The target was a YabP/YqfC family sporulation protein from Faecousia, or possibly one domain of it: MKRGKNLAQRLTLPQEVVSQGPLAELHGNTSVCIENHGGILEYTDTRVCIAVQRGTLTVSGCGLRILRMTQRRVEIGGTIRCVEVS

The starting binder was a nanobody of 124 residues, numbered here sequentially along the chain: QVQLQQSGGGLVQAGGSLRLSCAASGRDFRKKDFGWFRQAPGKEREFVGGILRNGSIATYADSVRGRFTISRDDAKATVYLQMNSLKPEDTAVYYCATNKEGDYSVDPEDYDIWGQGTQVTVSS

Folding the sequences together gives this model.
């Protein structure tokens, strides 16, 4: 079941945050916290794509949901299978 | 300072629908994310769903997924909760919430600006 998709609009980050690469912190395989993000590009229950300094950070798994989001951090819960930076 | 004024609750038969409204006063509605929560008698306040400032849905609680829809109208500075296919277990006081930073969370403890609450009662 899909919920609303990530729209073309995205959160704007301060210049200094965009100038840093992403930091991803896995907590077991049930959540990941990503810092220095440029917003959500794609969001489904199996895949969350996040804009980062020079590319995309993709979280893959099942039951994925956004738990918390600030201008600096996003926390994704669910069953995490893979975190890929491209 | 943002204040949240709720409306739209009431009594409805099982299977029915209601639409709750949460009107925000003050500045910066467009910069805030919002959560919906509910509290049934004798239970803790639980997350229902959330909507980000860009209009994207952050998530819904599993118990309401597919039945409830959250939307926002930036021109009216209002967040809505459309509740369809209501069940008696949906009976609760419903709250909208945000915080001073406008950030989003599934945890009610991360919110410091709450609407006054709207009773929803679903009869069998």
């Amino acid at each position: 079941m899909k919920r609303g998709k990530n729209l073309a609009q995205r959160l704007t980050l301060p210049q200094e945050v965009v100038s840093q690469g992403p930091l991803a912190e896995l907590h077991g395989n049930t959540s990941v916290c990503i810092e220095n993000h440029g917003g959500i590009l794609e969001y489904t229950d199996t895949r969350v794509c996040i804009a980062v300094q020079r590319g995309t950070l993709t979280v893959s798994g099942c039951g994925l949901r956004i738990l918390r989001m600030t201008q600096r951090r996003v926390e994704i819960g669910g069953t995490i299978r893979c975190v890929e930076v491209s | 300072q943002v204040q949240l004024q709720q409306s739209g609750g009431g009594l409805v038969q099982a299977g029915g629908s209601l639409r709750l409204s949460c009107a925000a006063s003050g500045r910066d509605f467009r910069k805030k994310d919002f959560g919906w929560f509910r509290q049934a008698p004798g239970k803790e306040r639980e997350f229902v769903g959330g909507i980000l400032r860009n209009g994207s849905i952050a998530t819904y609680a599993d118990s309401v997924r597919g039945r409830f829809t959250i939307s926002r109208d930036d021109a009216k500075a209002t967040v809505y909760l459309q509740m369809n296919s209501l069940k008696p277990e949906d009976t609760a006081v419903y709250y909208c919430a945000t915080n001073k930073e406008g950030d989003y969370s599934v945890d009610p403890e991360d919110y410091d600006i709450w609407g006054q609450g709207t009773q929803v009662t679903v009869s069998s």

The site comprised the target's strand residues Tyr43 and Arg65 to Met69, together with Ile40, Thr70 and Gln71 in loops. All structures and binding outcomes described here were computed by structure prediction, and none was measured.

In the starting complex, the binder's CDR3 lay along a target strand, with backbone hydrogen bonds from Tyr104 to the target's Met69 and from Val106 to its Leu67. The binder's Asp103 rested against target Thr70, while Asp107 and Asp110 formed salt bridges with target Arg68. In CDR2, Leu52, Ala58 and Thr59 met the target's Met69, Tyr43 and Arg65, respectively. The framework's Asp62 paired with that same arginine, although the binder's own Arg65 placed a like charge nearby.

When G55F/D107P was put into the starting binder, predicted affinity fell sharply. Gly55 in CDR2 had made no lasting contact, whereas Asp107 had paired with the target's Arg68. The mutant could not be placed reliably on the target. Proline removes the charge and constrains the backbone, but a bulky replacement for glycine may also have distorted CDR2.

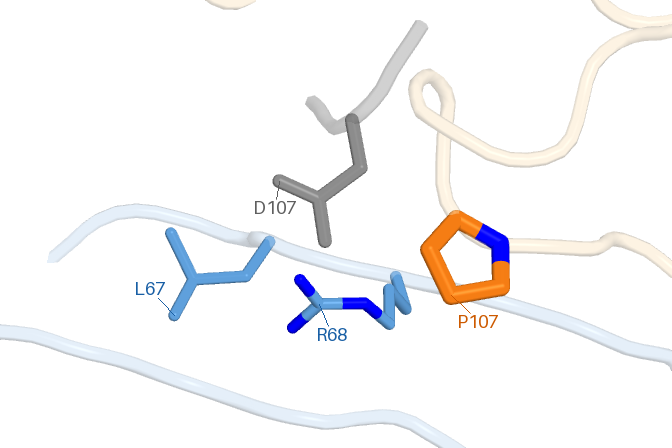
D107P, laid onto the earlier design's pose beside target Leu67 and Arg68, with the old side chain gray, the new one orange and target residues blue. In every panel, a dashed line is a polar contact in that particular model; the text counts only contacts that most of the models share.

With N54I applied to the starting binder, predicted binding went up, and this mutant became the running best. Neither side chain at this CDR2 position held a steady contact, so the benefit was presumably indirect. The pose shifted, bringing the binder's Leu52 against target Ile40 and its Ile57 against Ile40 and Tyr43. This hydrophobic packing may have outweighed the loss of Thr59's contact with target Arg65 and of the hydrogen bonds from Ala58 to Tyr43 and from Tyr104 to the Ile66 backbone.

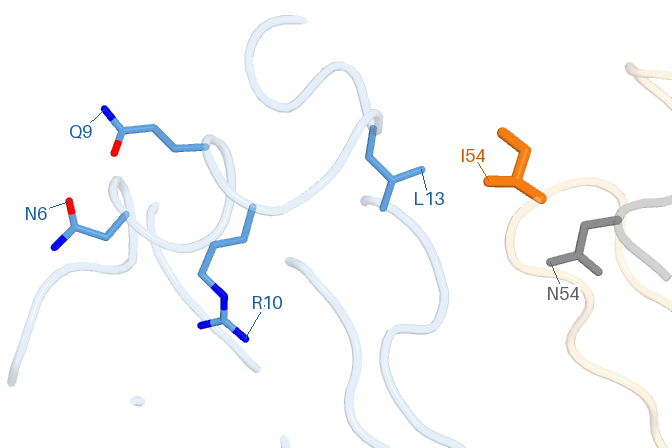
N54I, shown with target Asn6, Gln9, Arg10 and Leu13.

After Y104L/V106T, the binder was predicted to hold the target more loosely than the running best did. Both CDR3 positions kept their backbone hydrogen bonds, and Thr106 still lay against target Leu67. Leu104, however, lost the tyrosine's packing across target residues Ile66 to Met69, suggesting that a broad ring suited this surface, although the threonine may have shared the blame.

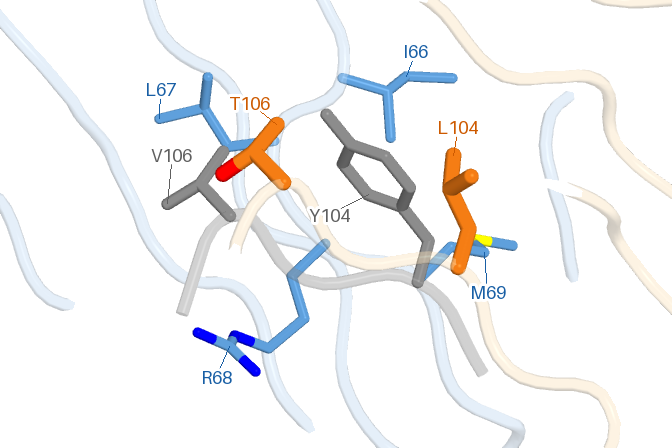
Y104L/V106T, shown with target Ile66, Leu67, Arg68 and Met69.

For the L52V/I57M mutant, the modelled interface bound far worse. In CDR2, the shorter Val52 kept the target's Met69 but no longer reached Ile40. Met57 retained the isoleucine's contacts with Ile40 and Tyr43 and added Ile66. These modest changes did not readily explain so large a decline.

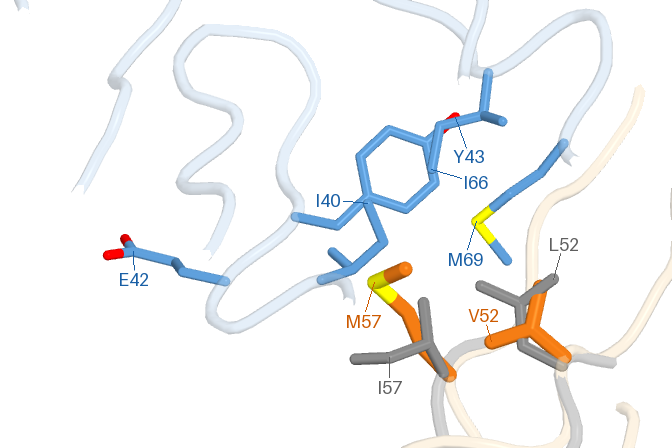
L52V/I57M, shown with target Ile40, Glu42, Tyr43, Ile66 and Met69.

Relative to the running best, R53H/D107E lowered the predicted affinity. Arg53 in CDR2 had only grazed the target's Gln71, and histidine made no lasting contact. Glu107 preserved the negative charge but not the salt bridge to target Arg68, so side-chain length appeared to matter. The binder's Leu52 also left Ile40, and its Tyr104 left Met69's side chain.

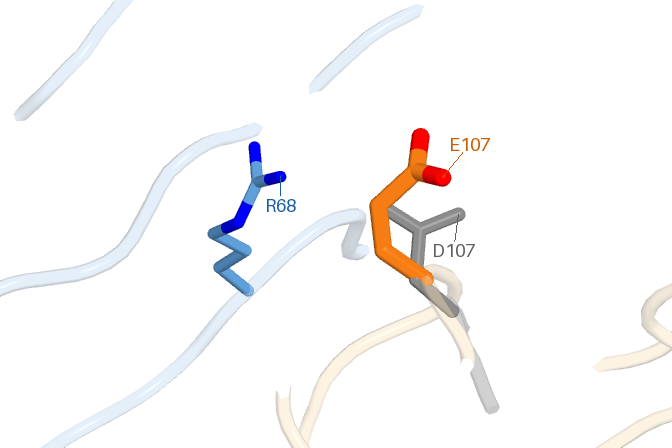
D107E, shown with target Arg68.

When D103Y/D107Q was introduced, predicted affinity dropped steeply. Tyr103 rested against the target's Thr70 as the aspartate had, gaining no new partner, while neutral Gln107 merely brushed Arg68. The binder's Leu52 and Tyr104 lost contact with Ile40 and Leu67, respectively. Removing negative charge from CDR3 beside a target arginine was a plausible cause.

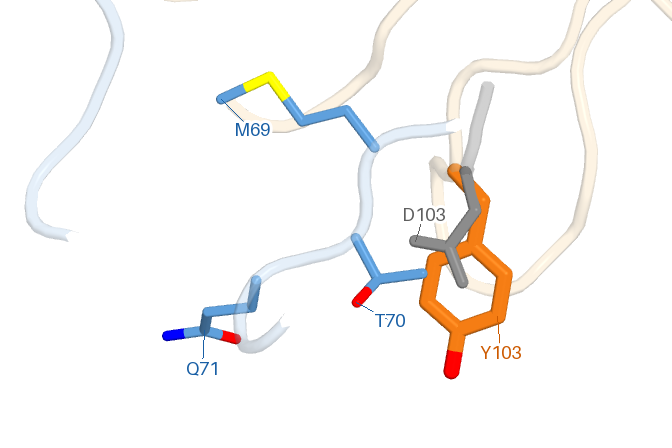
D103Y, shown with target Met69, Thr70 and Gln71.

With L52V/S105Q applied, predicted binding went down markedly. Leu52 had bridged the target's Ile40 and Met69, while Ser105 in CDR3 had lightly touched Leu67 and Arg68. No dependable complex emerged, so new contacts could not be assessed. Both mutants carrying Val52 had now fared poorly, although neither isolated it.

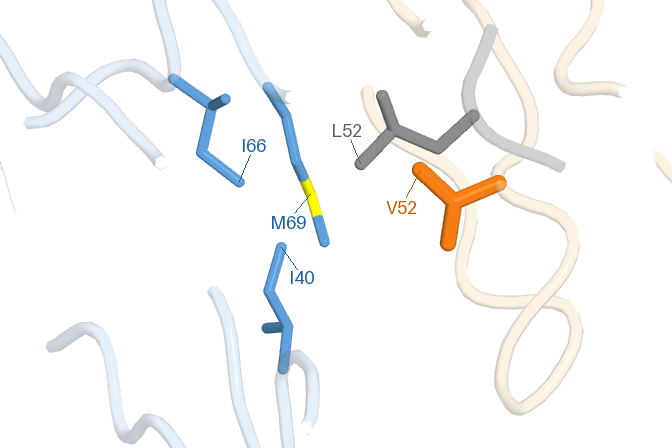
L52V, shown with target Ile40, Ile66 and Met69.

After L52P/S105N, the binder was expected to hold on far more loosely than the running best, and its placement was again uncertain. Proline lacks both leucine's reach toward the target's Ile40 and Met69 and a backbone amide hydrogen, so it may have disturbed CDR2. Asparagine added bulk at position 105, between the binder residues that paired with the target strand.

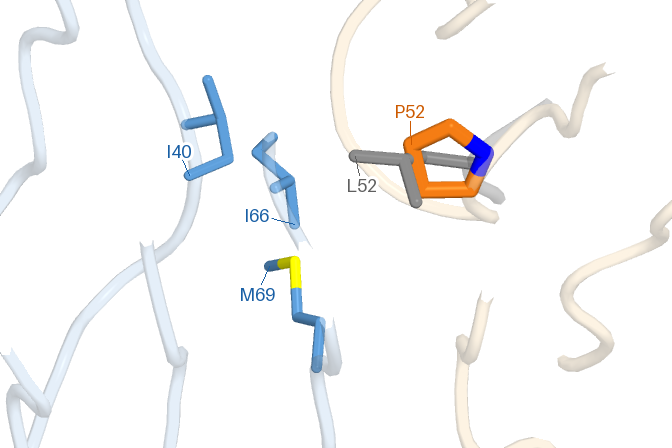
L52P, laid onto the earlier design's pose beside target Ile40, Ile66 and Met69.

For the L52P/S105H mutant, predicted binding was likewise far worse, with no trustworthy arrangement of the chains. The shared proline was the simplest explanation, but histidine, like asparagine, is larger than serine and might itself have crowded the target's Leu67 and Arg68.

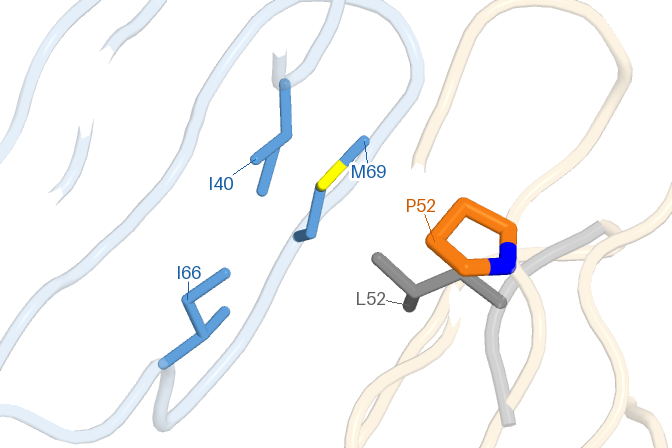
L52P, shown with target Ile40, Ile66 and Met69.

The single edit D110Q lowered predicted affinity relative to the running best. The CDR3 aspartate had formed a salt bridge with target Arg68, whereas glutamine made no persistent contact. The binder's Asp107 lost its own bridge too, and Leu52 parted from Ile40. Asp110 therefore seemed to help organize the loop around the arginine as well as supplying charge.

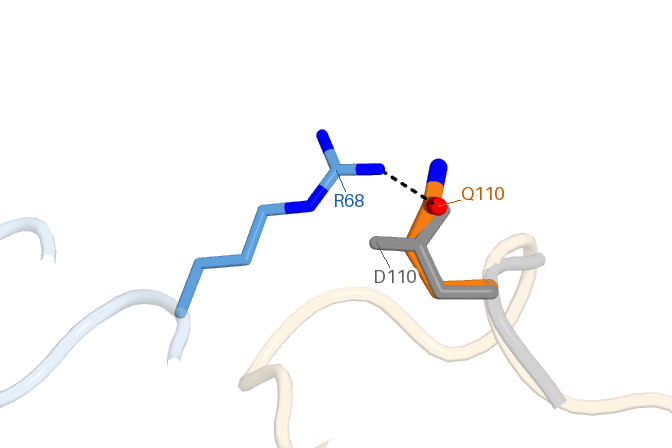
D110Q, shown with target Arg68.

When T59D/S105I was put into the binder, computed affinity fell greatly, and the binding mode was unresolved. Thr59 had lain against the target's Tyr43, where a charged carboxylate might be a poor substitute. Isoleucine also enlarged position 105. Every replacement of Ser105 had accompanied a large loss, but always alongside another edit.

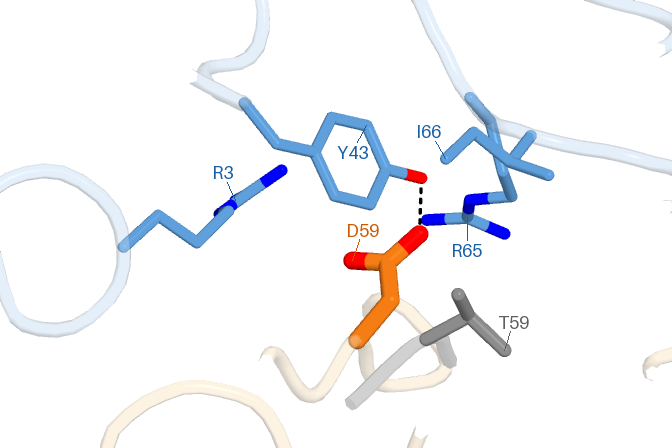
T59D, shown with target Arg3, Tyr43, Arg65 and Ile66.

With I54L/Y104F applied, predicted binding went up, and both edits passed into the running best. Leu54, like isoleucine, had no stable target contact. Phe104 kept the backbone bond to target Met69 and covered Ile66, Leu67 and Arg68, indicating that the tyrosine hydroxyl was dispensable. Packing of position 104 against Met69 and of Leu52 against Ile40 was lost, while the binder's Thr59 gained a hydrogen bond to Tyr43. Neither edit could be credited alone.

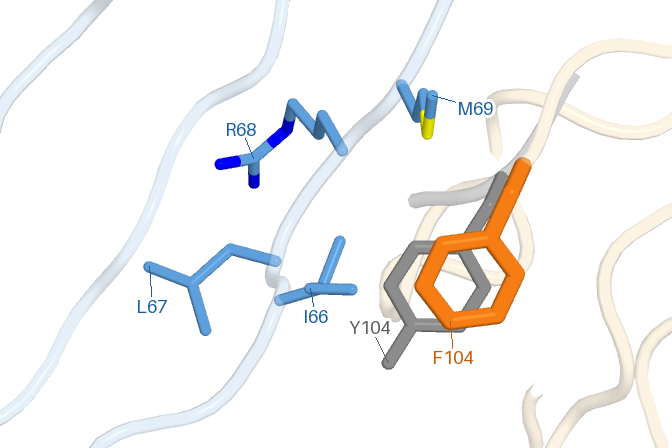
Y104F, shown with target Ile66, Leu67, Arg68 and Met69.

After L52F/V106Y, the modelled binder held on much more loosely than the new running best. Phe52 extended beyond the target's Met69 to Ile40, Tyr43 and Ile66. Tyr106 lay across target Arg65 to Leu67 and hydrogen-bonded to Arg65 and the Ile66 backbone. Yet the pose shifted, the backbone bond to Leu67 disappeared, Phe104 left Ile66, and Asp107 released Arg68. The larger rings apparently won their contacts at the expense of the strand pairing.

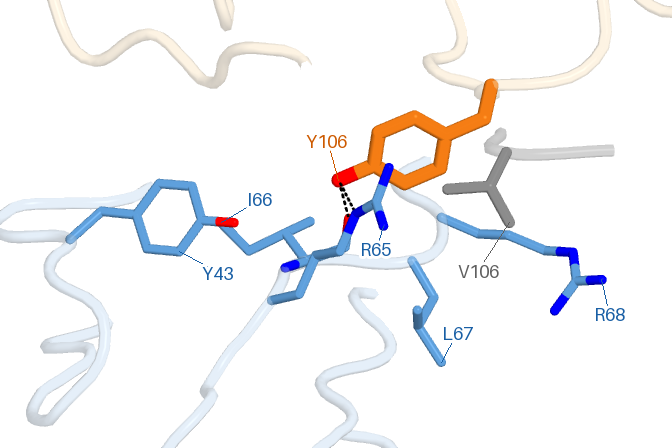
V106Y, shown with target Tyr43 and Arg65 to Arg68.

For the F104Y/V106L mutant, the interface was predicted to bind worse. Leu106 preserved valine's backbone bond and packing with target Leu67, while the restored Tyr104 exchanged contact with Leu67 for Met69. The binder's Leu52 regained Ile40, but Thr59 lost its hydrogen bond to Tyr43. That bond had thus appeared with Phe104 and vanished without it, although a second edit accompanied each change.

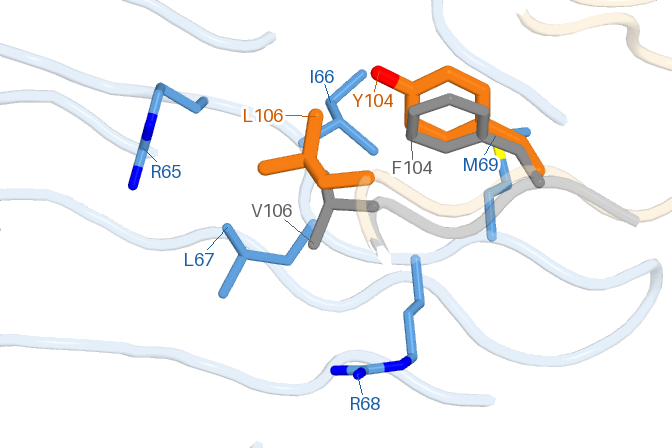
F104Y/V106L, shown with target Arg65 to Met69.

Compared with the running best, G55M/A58W greatly lowered predicted affinity. In CDR2, Met55 reached the target's Gly39 and Ile40, where glycine had made no steady contact, while Trp58 only skimmed Tyr43, as alanine had. The pose shifted, and the binder's Leu52 met Ile66. The added contacts did not explain the loss, which may have reflected crowding or reduced loop flexibility.

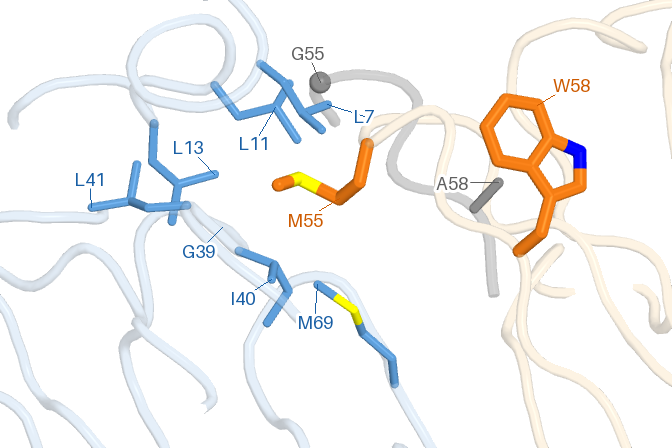
G55M/A58W, shown with target residues including Gly39, Ile40, Leu41 and Met69.

When D33A/A58T was introduced, predicted affinity rose, and the mutant became the running best. Ala33 in CDR1 gave up the aspartate's slight contact with target Met69, and Thr58 remained at the fringe of Tyr43. Removing a charge near a hydrophobic residue may have helped, but the contacts offered no clear explanation.

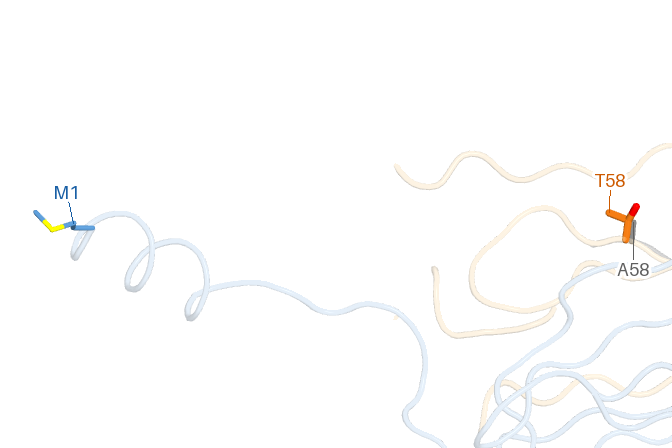
A58T, shown with target Met1.

This mutant was the best overall, differing from the start by D33A/N54L/A58T/Y104F, with far better predicted binding and a confidently modelled interface: QVQLQQSGGGLVQAGGSLRLSCAASGRDFRKKAFGWFRQAPGKEREFVGGILRLGSITTYADSVRGRFTISRDDAKATVYLQMNSLKPEDTAVYYCATNKEGDFSVDPEDYDIWGQGTQVTVSS

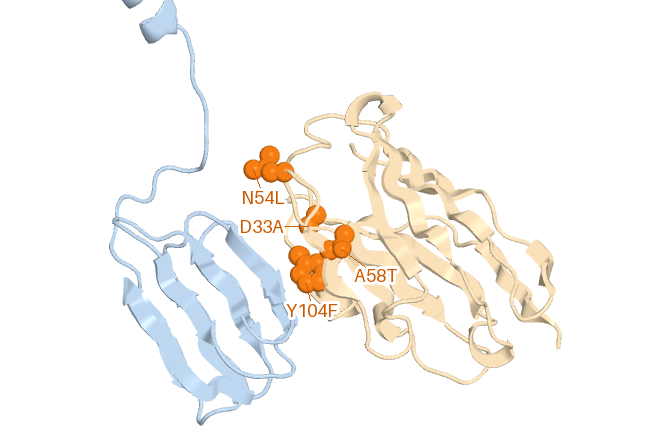
The whole final complex, with the target pale blue, the binder pale orange and side chains that differ from the start as orange spheres.

For this target, the predictions favored a CDR3 paired with the strand through backbone bonds from binder positions 104 and 106 to the target's Met69 and Leu67. They favored an aromatic ring at 104, with phenylalanine in the best designs, and a compact valine at 106. Target Arg68 called for negative charge, most clearly from Asp110. Every mutant replacing Asp107 also fared worse, although its salt bridge was not among the final contacts. The binder's Asp103 against target Thr70 and Asp62 opposite target Arg65 persisted throughout the improvements.

In CDR2, the predictions favored hydrophobic Ile57 against target Ile40, Thr59 hydrogen-bonded to target Tyr43, and isoleucine or leucine at 54, which seemed to act indirectly. Leu52, Gly55 and Ser105 were best left alone, though the evidence came only from paired edits. The changes to avoid were those that removed acidic groups near Arg68, introduced proline into these loops, or added bulk that displaced the pose, since extra contacts alone did not ensure stronger predicted binding.